Edits to a minibinder against a Bacillus phosphohydrolase

The target was the metal-dependent phosphohydrolase, HD subdomain, from Bacillus.

Target sequence: MNIEGIEMEVRCTGDVCSDALEFLRRHNHEKTAEHSIRVKQAAERLANRFHVPAQKAGIAGMMHDIRGVIPNEKRIAAAEALGIDILPEERIFPMIIHQKLSKVMARDLFQVADEDILNAIECHTTLKKILPSSTLSCFQRTK

Starting binder: GPSPEERAFINRIYEMAQGSHAYDDGLEFGAEKFGISEDEVTIDQMIEALKDAIEVEEDPDDKDDYQQLVHILQLYKRVNQ

In silico complex, binder last:
Amino acid sequence: MNIEGIEMEVRCTGDVCSDALEFLRRHNHEKTAEHSIRVKQAAERLANRFHVPAQKAGIAGMMHDIRGVIPNEKRIAAAEALGIDILPEERIFPMIIHQKLSKVMARDLFQVADEDILNAIECHTTLKKILPSSTLSCFQRTK
Amino acid sequence: GPSPEERAFINRIYEMAQGSHAYDDGLEFGAEKFGISEDEVTIDQMIEALKDAIEVEEDPDDKDDYQQLVHILQLYKRVNQ
């Protein structure tokens, strides 16, 4: 699949975190890959501390910034090509579509079907800070 | 002052921005700059730290995202004061 000149095909191996890492590295986004690993690990530690599913939190952390392979000038067009409805707020400040874009990429390109994971990708960005209140709200929303 | 509709619109934008990579970076930059934990970083501190980051950021996409976030944070302050 090619969207806005960006090769979006993902070879799903059954290990979505490894697949995401390979995808980011293949697109030369090593800094994003390293950041995503750190967020994954932090999310797992916090999830264990608060007795929420650590593997699901880790996957959400790994996937939260997968949209970063899309250059900013192509962000809206890529979102439209992925079937995302663009809100007026998002046309004014395109950076805020981040959550929807990463969620849809995880769902459609990486075959993530678990709604708990998809909602966590959409809801939250600072897992090491938020788990006592905001991340629990995201996880509770999936109930 | 802003109408209730304008305030609600800006508040929605701010809420959505909290889910961005730039917001995570802003908290980290603020914590580092002011020697505090990320959950103690105020909006004013985040704006100052993001402005510093904008001056040195070499990635044009990150720089643009940081600039958008500063604008969003400034609007949020204005409509909620």

Every structure and outcome described here was predicted by a model, and none was measured by experiment.

1. For L69I and I72V in binder helix 4, predicted binding was lower, and the starting design remained the current lead. I69 still lay against target M95 and V72 against target F93, but the binder shifted. The shorter valine may have filled this hydrophobic patch less well, although neither edit was tested alone.

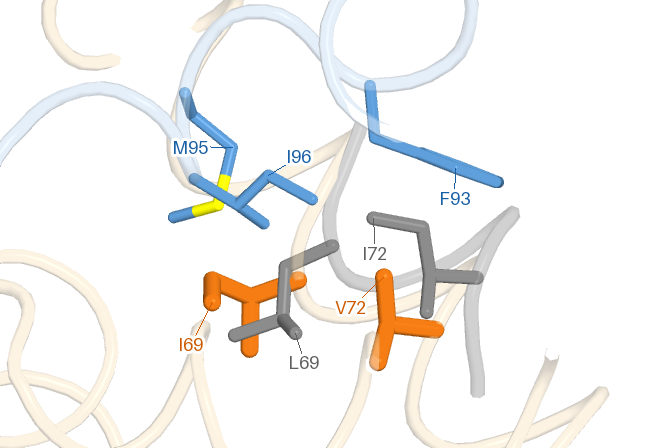
Binder edits L69I and I72V, with old side chains in gray, new ones in orange, and target F93, M95 and I96 in blue. In every panel, a dashed line is a polar contact in that particular model; the text follows the consensus of the predictions, so the two can differ.

2. After L27H in helix 2 and D61N in helix 4, modelled binding remained comparable, and neither edit was kept. Position 27 lost only a glancing contact with target K129. N61 preserved the hydrogen bonds to target N72 and removed a negative charge beside target E73, without evident net benefit.

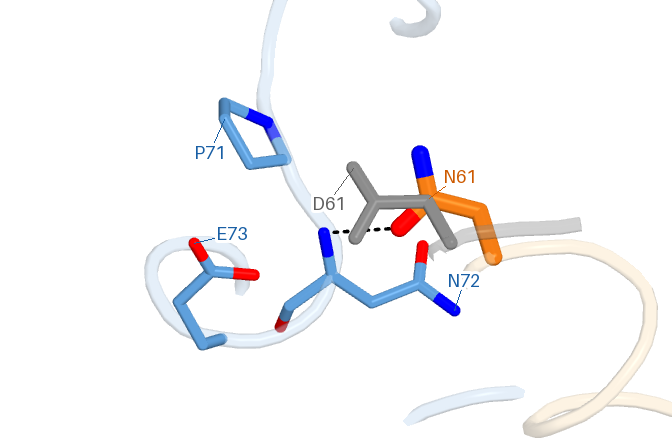
Binder edit D61N with target P71, N72 and E73.

3. For the F9M, D52E and D65E variant, predicted affinity stayed about level, so the lead stood. In helix 1, M9 retained contact with target E89 but lost I92, while position 52 in helix 3 stayed outside the interface. In helix 4, E65 gave up a hydrogen bond to target N72 but kept the salt bridge to R75, which perhaps sufficed.

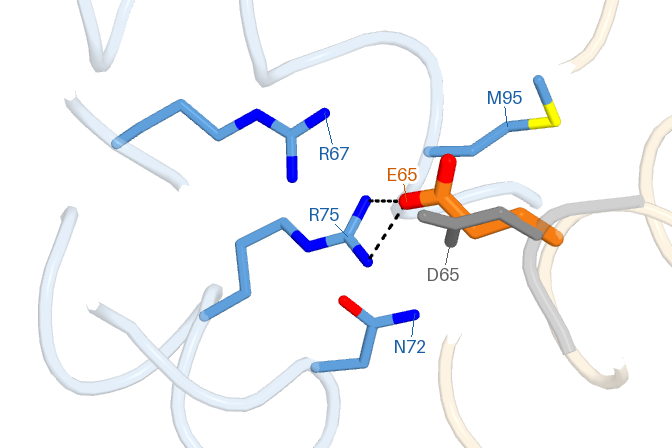
Binder edit D65E with target N72, R75 and M95.

4. Together, M16Y, D61N and D65V greatly weakened predicted affinity and were discarded. No reliable binding arrangement emerged. M16 in helix 1 had rested on target E90 and I96, where tyrosine may have fitted poorly, and V65 had no charge to offer target R75. D61N, tolerated in step 2, seemed the least likely cause.

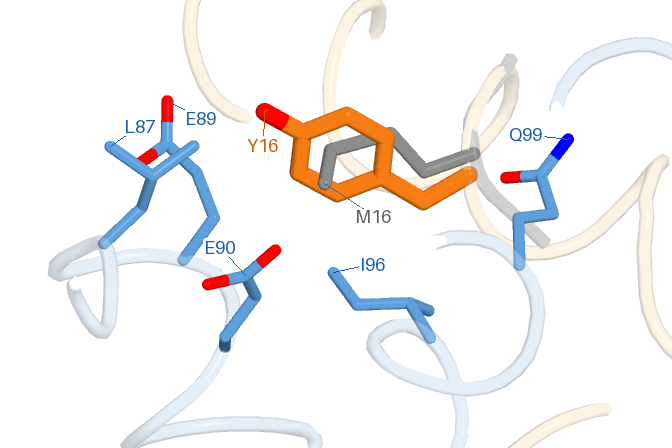
Binder edit M16Y, superimposed on the lead's pose, with target E90, I96 and Q99.

5. What F9H, D65S and L75F did was reduce computed binding, so they were dropped. H9 lost contact with target I92, while F75 in helix 4 stayed against target F93. S65 still hydrogen-bonded to target N72 but no longer engaged R75 or M95. Taken with step 3, this suggested that charge at position 65 mattered more than the hydrogen bond.

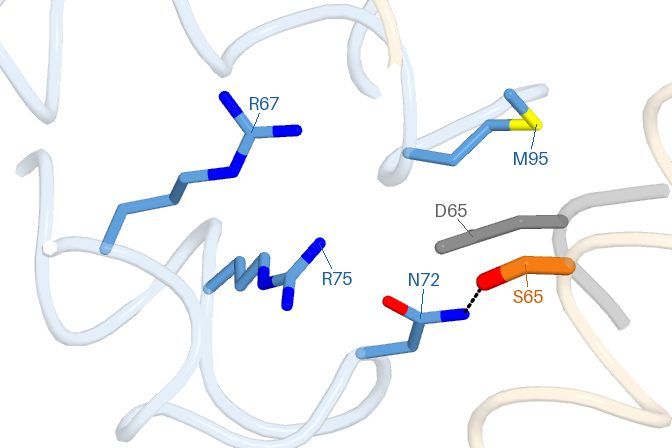
Binder edit D65S with target N72, R75 and M95.

6. For R12E and D39E, predicted binding was lower, and the lead was unchanged. R12 in helix 1 had formed a salt bridge with target E89, whereas E12 set two negative charges side by side. That reversal was the likelier cause, since E39, in a loop, only grazed target K129 and P132.

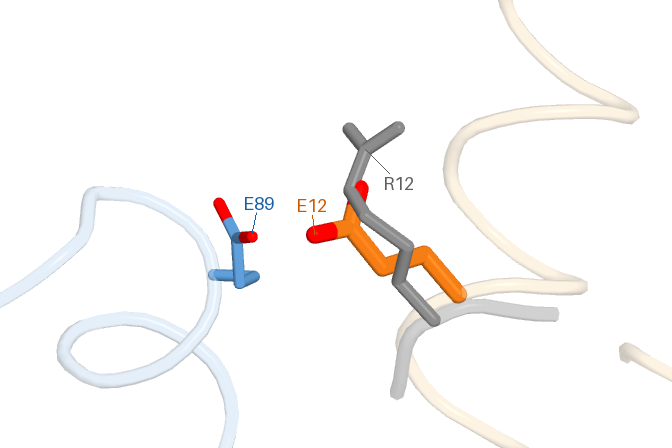
Binder edit R12E with target E89.

7. After Q68R and L69W in helix 4, modelled binding deteriorated sharply, and the pair was rejected. Q68 had lain across target F93 and M95 while hydrogen-bonding to the M95 backbone, and L69 had also touched M95. The variant could not be placed with confidence, possibly because its bulkier side chains crowded this patch.

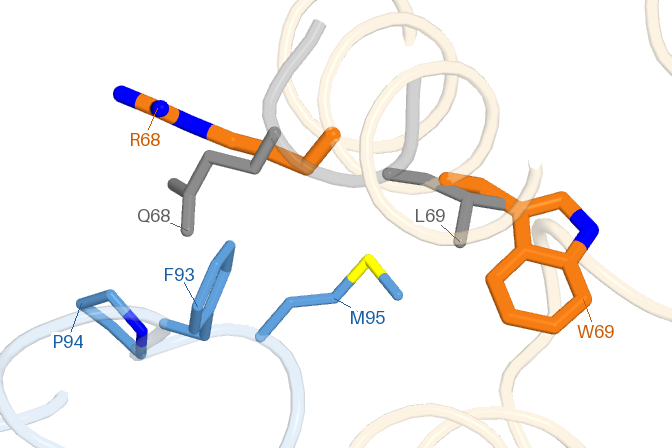
Binder edits Q68R and L69W with target F93, P94 and M95.

8. For the D39S and H71E variant, predicted affinity rose, making it the current lead. Loop position 39 still lacked a stable target contact, and E71 in helix 4 leaned on target F93 as histidine had. Binder D64 gained a salt bridge to target R75, but had also done so in the unfavorable steps 1 and 6. The contacts therefore left the gain largely unexplained.

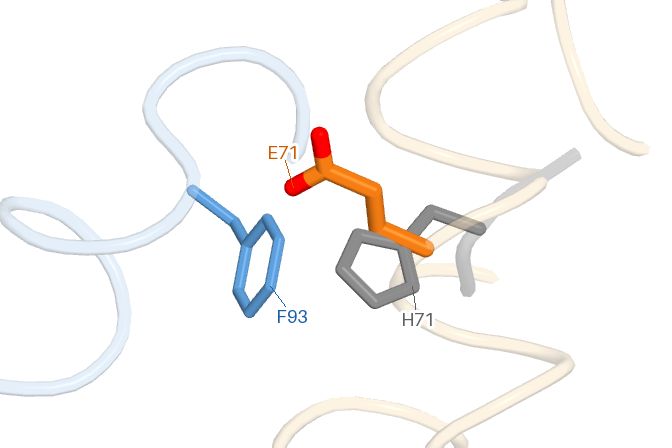
Binder edit H71E with target F93.

9. In combination, G19H, H21E and D24S improved predicted affinity and were carried forward. H19 in helix 1 kept the backbone hydrogen bond to target Q99. In helix 2, position 21 switched its hydrogen bond from target R67 to H35, and position 24 lost a faint contact with target K128. A carboxylate can accept a hydrogen bond from histidine, so E21 was a plausible contributor, though it was not isolated.

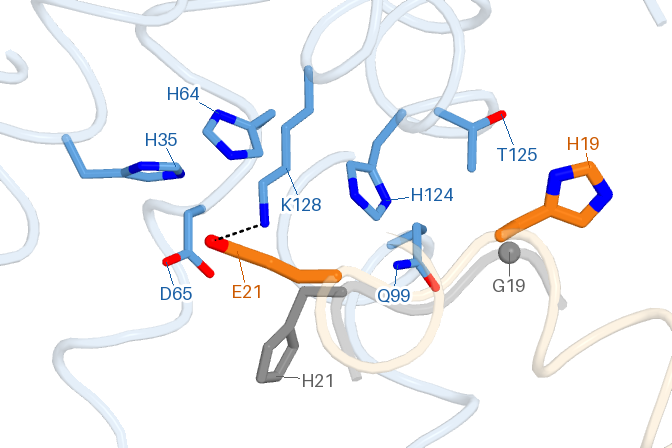
Binder edits G19H and H21E with target H35, H64, Q99 and H124.

10. The effect of E38K, D62Q and Q68I was to reduce computed binding severely, and none was kept. No dependable complex was obtained. Loop residue E38 had made no lasting target contact, and D62 in helix 4 had only brushed target K31. Suspicion thus fell on I68, whose side chain could not hydrogen-bond to the backbone of target M95.

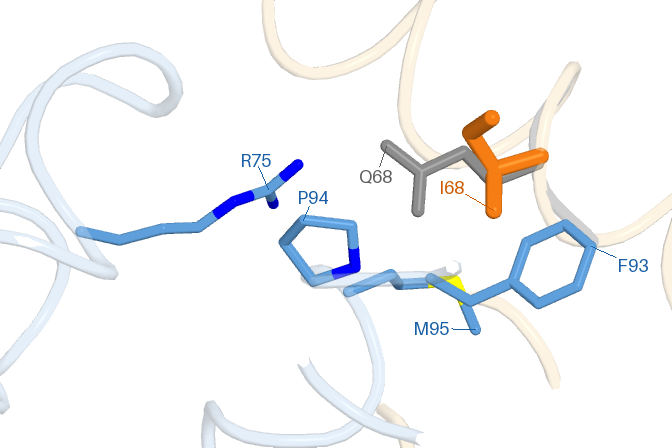
Binder edit Q68I, superimposed on the lead's pose, with target F93, P94 and M95.

11. For E38D, D61E and Q68L, predicted binding was far lower, and the lead stood. The binder's placement was again uncertain. Leucine lacked the amide that had linked Q68 to target M95, and E61 lengthened a side chain that had fitted against target N72. Either change, or both, could have been responsible.

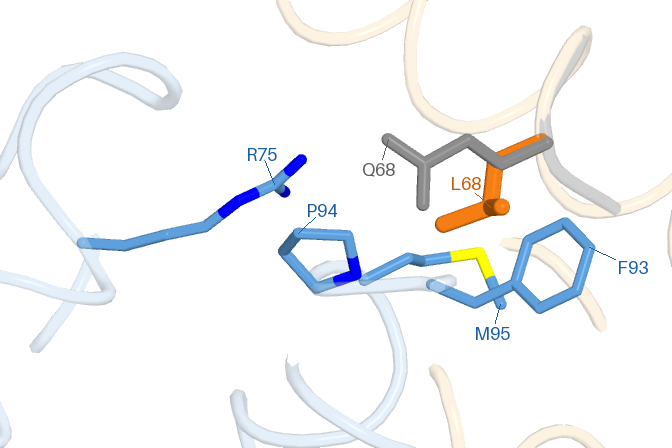
Binder edit Q68L, superimposed on the lead's pose, with target F93, P94 and M95.

12. After S20T and L75N, modelled binding remained comparable, and the edits were not adopted. The binder shifted, and loop residue T20 settled against target M95 and I96, whereas serine had made only marginal contacts. The polar N75 meanwhile almost lost touch with target F93. A gain and a loss in packing may have cancelled.

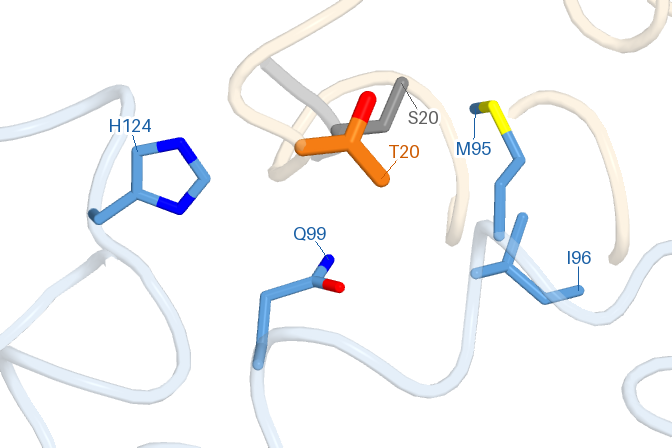
Binder edit S20T with target M95, I96, Q99 and H124.

13. For the F9M and M16R variant, predicted affinity rose, and it became the current lead. R16 preserved the packing against target I96, added a hydrogen bond to its backbone and formed a salt bridge with target E90, despite lying near the positive K100. M9 kept target E89 but lost P88 and I92. The new polar bonds offered the likelier explanation, although the edits were not separated.

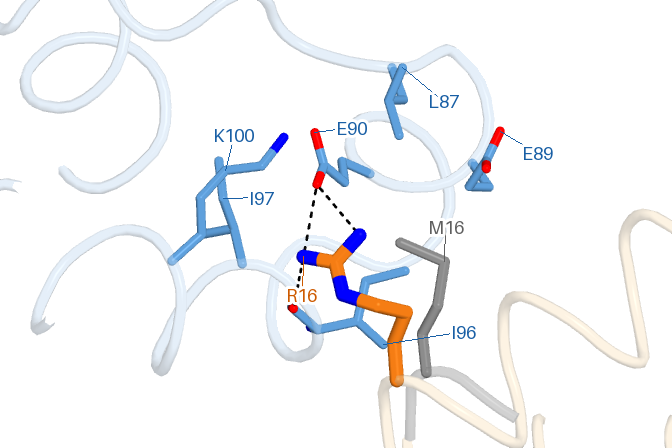
Binder edit M16R with target E90, I96 and K100.

14. Together, M9T and I13L in helix 1 weakened predicted affinity and were dropped. T9 still touched target E89. L13 kept target E89 and F93 but lost I96, suggesting that the branching of isoleucine suited this site better. Elsewhere, binder E21 lost its hydrogen bond to target H35, and binder I72 its contact with target M95.

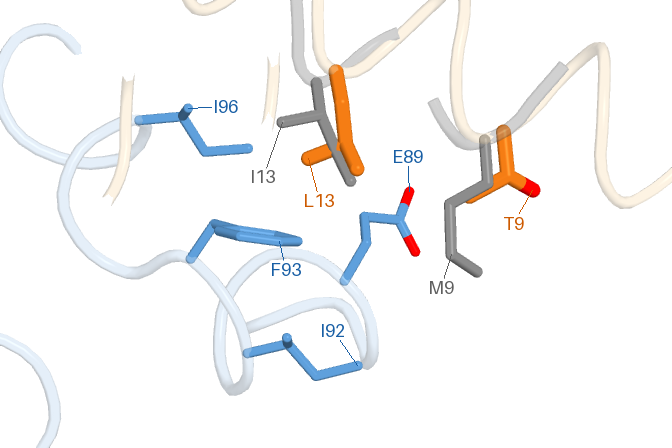
Binder edits M9T and I13L with target E89, I92, F93 and I96.

15. What S24N and D61E did was cut computed binding steeply, leaving the lead in place. Position 24 traded contact with target K128 for packing on T126 and a hydrogen bond to K129. E61 added contact with target P71 and remained near the negative E73, but its backbone no longer hydrogen-bonded to target N72. That loss may have contributed, though the contacts hardly explained so large a fall.

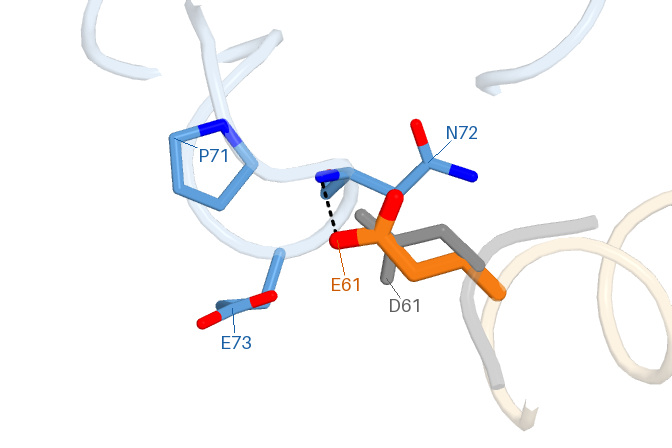
Binder edit D61E with target P71, N72 and E73.

16. For R12K and I13D, predicted binding was far lower, and both were rejected. No trustworthy pose was found. Lysine retained the positive charge suited to target E89. Aspartate was the more probable cause, since it put a negative charge where isoleucine had nestled against the target's acidic E89 and hydrophobic F93 and I96.

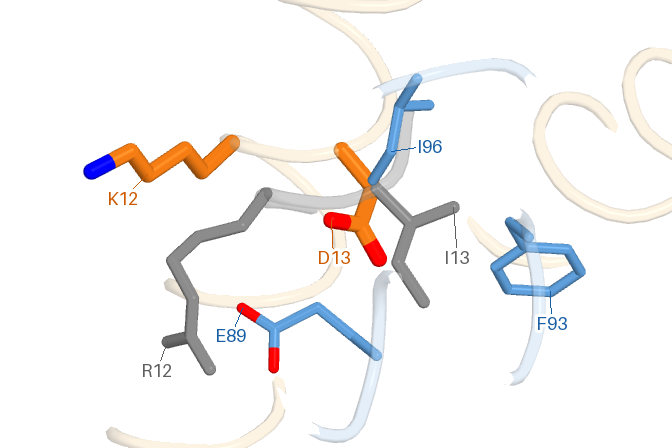
Binder edits R12K and I13D with target E89, F93 and I96.

17. After E21A, A22Y and I72M, modelled binding deteriorated greatly, and the lead was retained. E21 had hydrogen-bonded to target H35 and H64 and rested against H124, whereas A21, in a shifted pose, touched only target K143. Y22 gained packing on target M95 and H98, while M72 kept F93 but lost M95. Leaving the histidines probably contributed, though binder Q68 and E71 also parted from target F93.

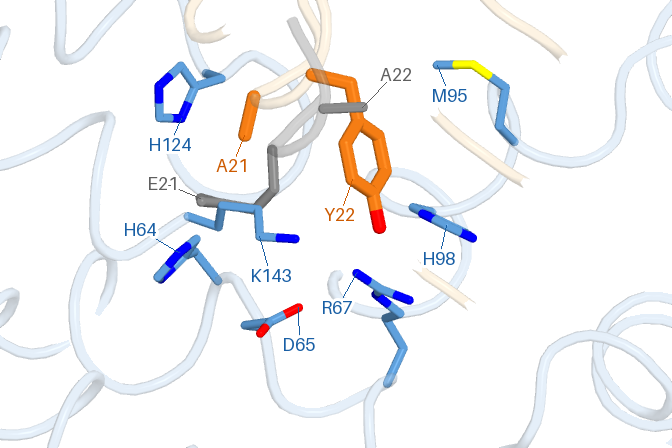
Binder edits E21A and A22Y with target H64, M95, H98, H124 and K143.

The best design was the lead from step 13, which carried F9M, M16R, G19H, H21E, D24S, D39S and H71E. Its interface was modelled with confidence, and its predicted binding was far better than that of the starting design.

Final binder: GPSPEERAMINRIYERAQHSEAYSDGLEFGAEKFGISESEVTIDQMIEALKDAIEVEEDPDDKDDYQQLVEILQLYKRVNQ

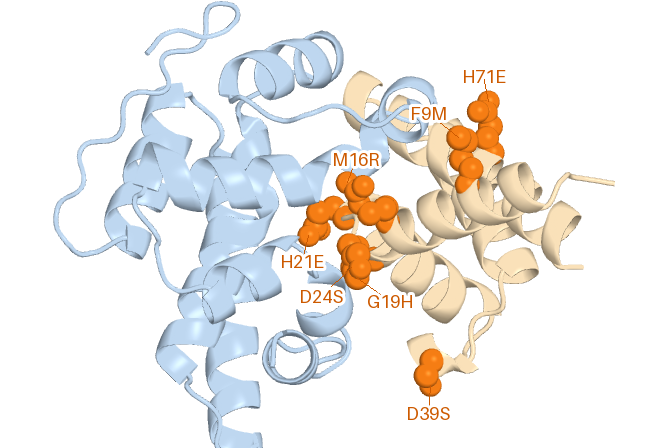
The final complex, with the target in pale blue, the binder in pale orange and side chains differing from the start as orange spheres.

The predictions favored a binder that covered the target's hydrophobic F93, M95 and I96 with medium-sized aliphatic side chains, notably I13 and I72, together with a glutamine at 68 that could both pack and bond to the target backbone. Around this patch they favored complementary charges: arginines at 12 and 16 for target E89 and E90, and acids at 64 and 65 for target R75. A short polar side chain at 61, aspartate or asparagine, suited target N72, and glutamate at 21 suited target H35 and H64. Binder positions 9 and 75 appeared more tolerant.

Because edits always came in groups, these preferences remained inferences. On that footing, the predictions argued against acids at binder positions 12 and 13, lengthening 61 to glutamate, and removing the carboxylate at 21 or 65. Most consistently, they argued against replacing Q68.